Researcher: The target is a CMP/dCMP-type deaminase domain-containing protein from Streptomycetaceae: MIRIAFKRAIKSRCRYKVGAALVSGNRILAASANLVRNNPTVDFMHATFHAEEAVLRKVSNARGVDIYVARVDGRGRPAMAKPCERCQAALRDAGIRRIYFTVDPVTVGKMLVV

The starting antibody Fv, numbered sequentially along each chain, is: VH: EVQLVQSGAEVKKPGSSVKVSCKASGGTFNLYAFSWVRQAPGQGLEWMGGIIPMFDMINYAQKFQGRVTITADESTSTAYMELSSLRSEDTAVYYCARDNDPRPGRIGSFLSWGQGTLVTVSS VL: NFMLTQPHSVSESPGKTVTISCTRSSGSIGSSYVYWYQQRPGSAPTTVIYRNSNRPSGVPDRFSGSIDSSSNSASLTISGLKTEDEADYYCQSLDYDTYNVVFGGGTKLTVL

Modeller: Every structure and binding outcome here is a prediction, not a measurement.

Researcher: Does heavy Met54Val leave affinity intact?

Modeller: Predicted affinity actually rises, making this variant the baseline. This CDR-H2 residue stays against target Tyr68 and trades target Tyr100 for Ile2. A compact hydrophobic side chain may fit that spot better.

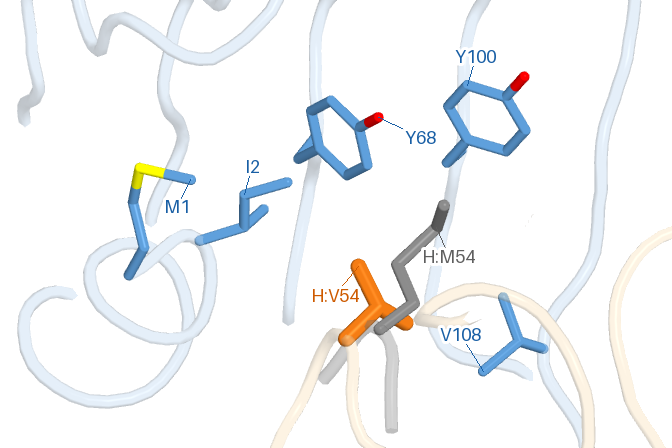
Heavy Met54Val is shown with the old side chain gray, the new one orange, and target residues including Ile2, Tyr68 and Tyr100 blue. The close-ups each come from a single predicted structure, whose polar contacts are dashed; some don't hold up in repeat predictions, and the text doesn't count them.

Researcher: Is heavy Gly105Met affinity-enhancing, affinity-reducing or neutral?

Modeller: Enhancing, by prediction, so it joins the baseline. This CDR-H3 position keeps its backbone hydrogen bond to target Val108, and the added side chain meets target Tyr100 and Val108, probably burying surface that glycine leaves open.

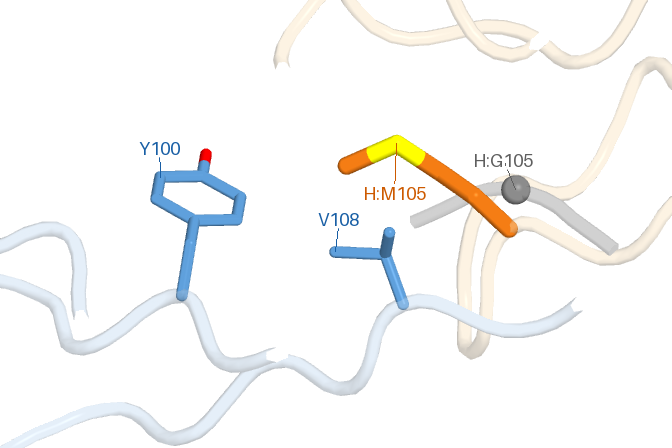
Heavy Gly105Met is shown with target Tyr100 and Val108.

Researcher: With heavy Met105Pro, is binding increased, decreased or unchanged?

Modeller: Predicted binding is decreased, and methionine stays. Proline retains the hydrogen bond and packing with target Val108 but loses target Tyr100. Its rigid ring may reshape the loop, since heavy Pro104 and Arg106 also lose contacts with target Thr107.

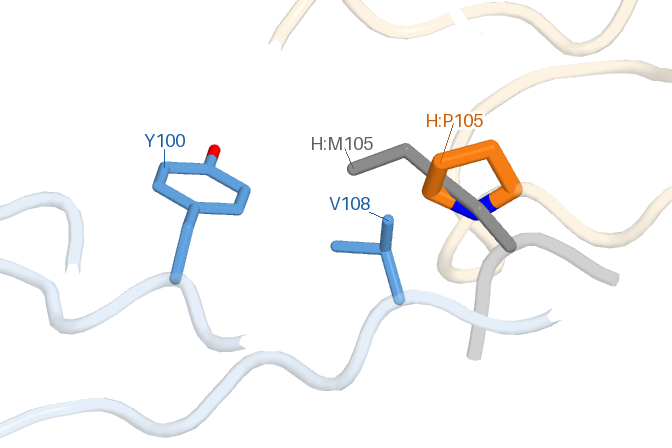
Heavy Met105Pro is shown with target Tyr100 and Val108.

Researcher: I need a binder at least as good as the baseline. Does heavy Phe55Ala clear that bar?

Modeller: No, it is predicted to fall far short. The CDR-H2 phenylalanine lies across the target's strands, touching Tyr68 through Ala70, Tyr100 through Thr102, and Val108. Alanine reaches only target Ile2 and Val108, presumably leaving much of that patch uncovered.

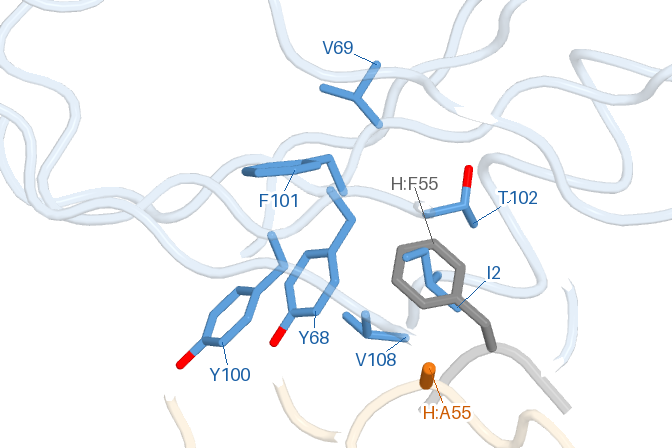
Heavy Phe55Ala is shown with target residues including Ile2, Tyr68, Tyr100 and Val108.

Researcher: After light Leu94Tyr, does binding go down?

Modeller: Yes, predicted binding drops sharply. Leucine in CDR-L3 only grazes target Val106, whereas tyrosine rests against it, and heavy Phe55 loses target Tyr100. The bulky ring may nudge the binder out of its preferred fit.

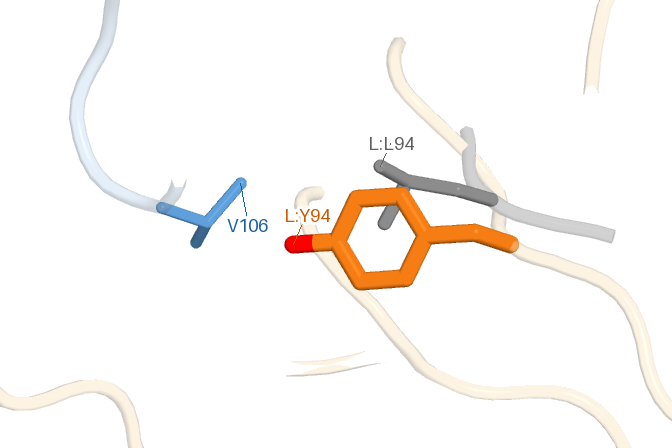
Light Leu94Tyr is shown with target Val106.

Researcher: What is the expected outcome of heavy Ile52Thr relative to the baseline?

Modeller: Binding is expected to be greatly impaired. Isoleucine in CDR-H2 spans target Val106, Thr107 and Val108, while threonine keeps only Val108. A smaller, polar side chain probably covers those valines poorly.

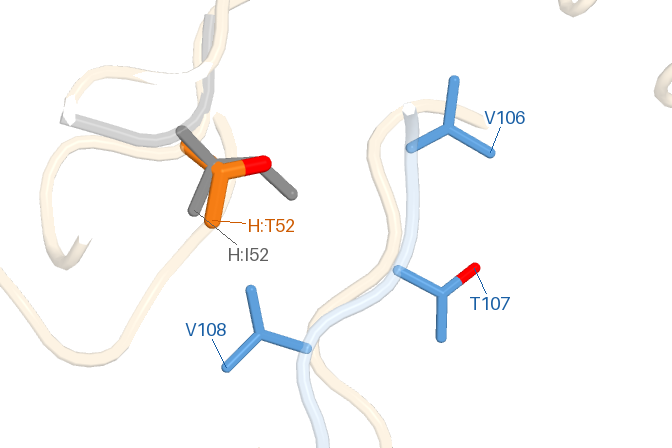
Heavy Ile52Thr is shown with target Val106, Thr107 and Val108.

Researcher: Does affinity survive heavy Val54Tyr?

Modeller: No, computed affinity falls steeply. Tyrosine gains a hydrogen bond to target Tyr68 but gives up target Ile2, and neighbouring heavy Phe55 loses target Val69, Ala70 and Phe101. The new ring seems to displace its neighbour, costing more than the bond returns.

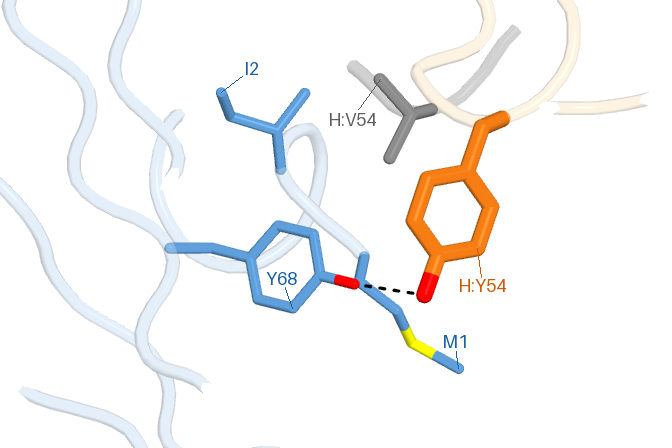
Heavy Val54Tyr is shown with target Met1, Ile2 and Tyr68.

Researcher: How would you categorise heavy Ile52Val?

Modeller: As affinity-reducing in the predictions. Like threonine, valine holds target Val108 but loses Val106 and Thr107, and the hydrogen bond from heavy Asn59 to the backbone of target Pro105 also goes. The penalty is milder than threonine's, suggesting that both reach and hydrophobicity matter.

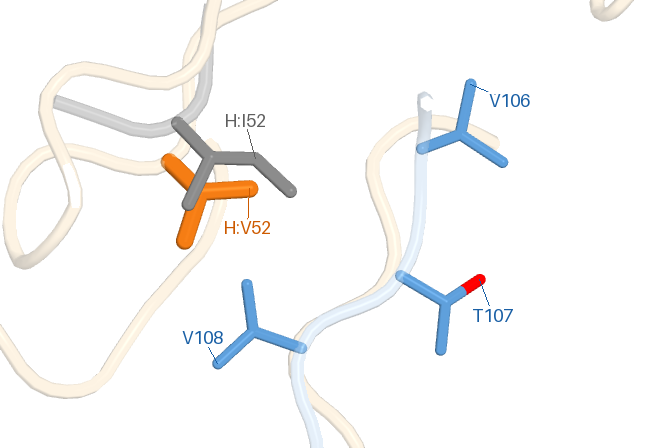
Heavy Ile52Val is shown with target Val106, Thr107 and Val108.

Researcher: Classify the effect of light Tyr99Lys on binding.

Modeller: Strongly decreased, as modelled. The CDR-L3 tyrosine lies along the target loop at Asp104, Pro105 and Val106. Lysine loses Asp104 despite their opposite charges, so this loop appears to prefer a broad ring to a flexible, charged chain.

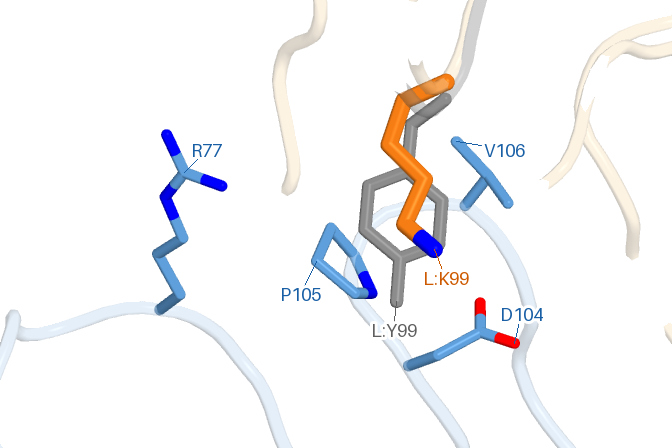
Light Tyr99Lys is shown with target Arg77, Asp104, Pro105 and Val106.

Researcher: Is the light Leu94Ile variant at least as good as the baseline?

Modeller: It roughly matches it in predicted binding, and leucine stays. The faint touch on target Val106 disappears, which suggests this position contributes little directly. Heavy Phe55, Met57 and Asn59 also lose contacts, and it is unclear why that costs so little.

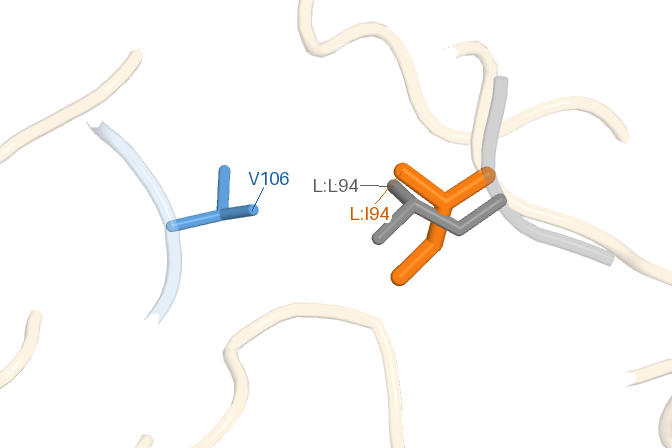
Light Leu94Ile is shown with target Val106.

Researcher: Does binding go down with heavy Met57Asp?

Modeller: Yes, predicted binding is far weaker. Methionine in CDR-H2 nestles among target Pro78, Pro105, Val106 and Val108. The variant cannot be placed reliably on the target, so its contacts are unknown, but burying a charge among those nonpolar residues would plausibly be costly.

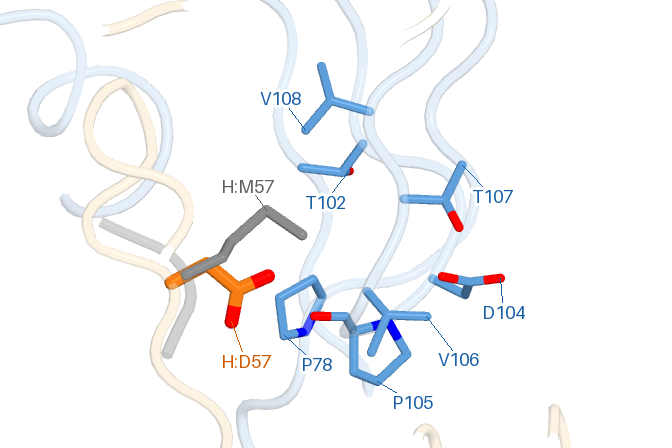
Heavy Met57Asp is laid onto the earlier design's pose, with target residues including Pro78, Pro105, Val106 and Val108.

Researcher: Report the expected outcome of heavy Met105Ile.

Modeller: Binding is expected to improve, and this becomes the baseline. Isoleucine keeps the backbone hydrogen bond and packing with target Val108 while dropping target Tyr100, so that contact looks dispensable. The contacts alone do not explain the gain, though a beta-branched residue may steady the backbone pairing.

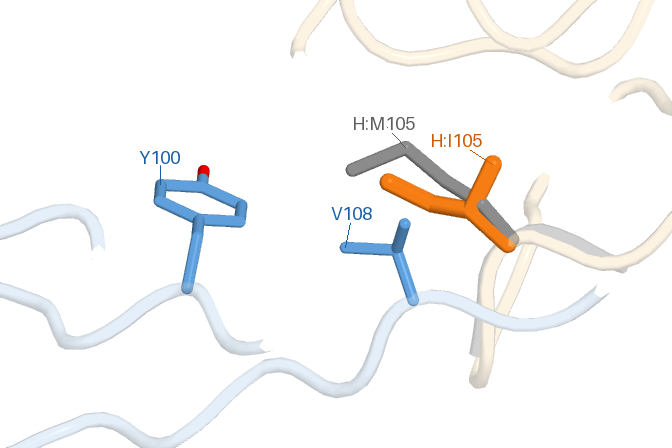
Heavy Met105Ile is shown with target Tyr100 and Val108.

Researcher: Does heavy Phe55Leu preserve affinity?

Modeller: No, modelled affinity drops a long way. Like alanine, leucine touches only target Ile2 and Val108, losing the strand surface around target Tyr68 and Tyr100. Hydrophobicity alone seems insufficient without the ring's size and flat shape.

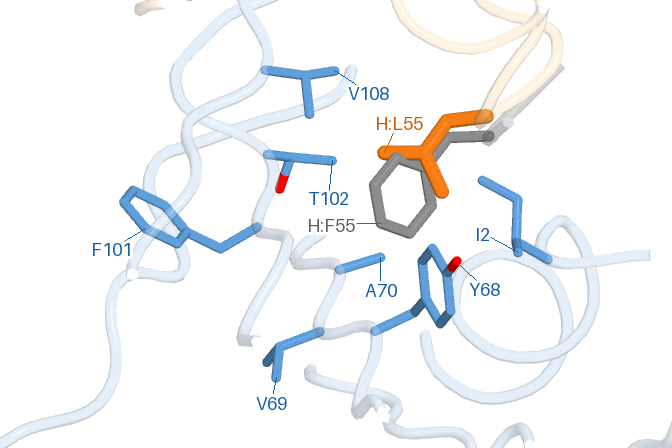
Heavy Phe55Leu is shown with target residues including Ile2, Tyr68, Phe101 and Val108.

Researcher: Is heavy Ile105Asn enhancing, reducing or neutral?

Modeller: It is predicted to be strongly affinity-reducing. The backbone hydrogen bond to target Val108 persists, but packing against that valine is gone, and heavy Phe55 loses target Tyr100. A polar amide is probably a poor partner for this surface.

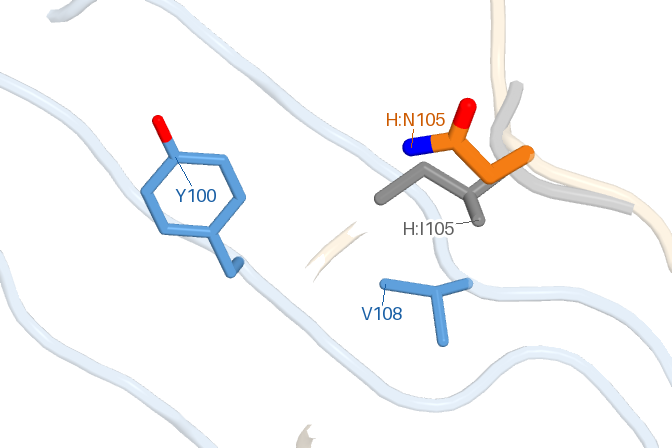
Heavy Ile105Asn is shown with target Tyr100 and Val108.

Researcher: Which design is best overall?

Modeller: The one carrying the heavy mutations Met54Val and Gly105Ile. It is predicted to bind far better than the start, with a confidently modelled interface. Its sequence is: VH: EVQLVQSGAEVKKPGSSVKVSCKASGGTFNLYAFSWVRQAPGQGLEWMGGIIPVFDMINYAQKFQGRVTITADESTSTAYMELSSLRSEDTAVYYCARDNDPRPIRIGSFLSWGQGTLVTVSS VL: NFMLTQPHSVSESPGKTVTISCTRSSGSIGSSYVYWYQQRPGSAPTTVIYRNSNRPSGVPDRFSGSIDSSSNSASLTISGLKTEDEADYYCQSLDYDTYNVVFGGGTKLTVL

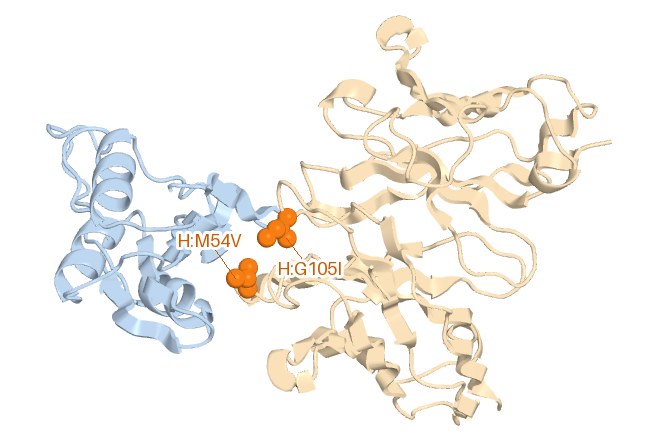
The whole final complex is shown with the target pale blue, the binder pale orange, and the side chains that differ from the start as orange spheres.

Researcher: What does this target want from a binder?

Modeller: The predictions favor closely fitted hydrophobic side chains over its strands and the adjoining loop. In heavy CDR-H2, that means aromatic Phe55, compact Val54, the full reach of Ile52 and nonpolar Met57. Heavy Asp56 adds a salt bridge to target Arg3, though no variant tests it.

In CDR-H3, heavy Ile105 and Ile107 pair their backbones with target Val108 and Val106 respectively, and isoleucine fares best of the residues compared at heavy 105. Light Tyr99 supplies a ring against the target loop, while light 94 accepts leucine or isoleucine.

The predictions argue against polar or charged replacements at heavy 52, 57 and 105, shortening heavy 52, proline at heavy 105, and removing the ring at heavy 55 or light 99. They also disfavor tyrosine at heavy 54 or light 94, where a new contact comes with poorer packing by heavy Phe55.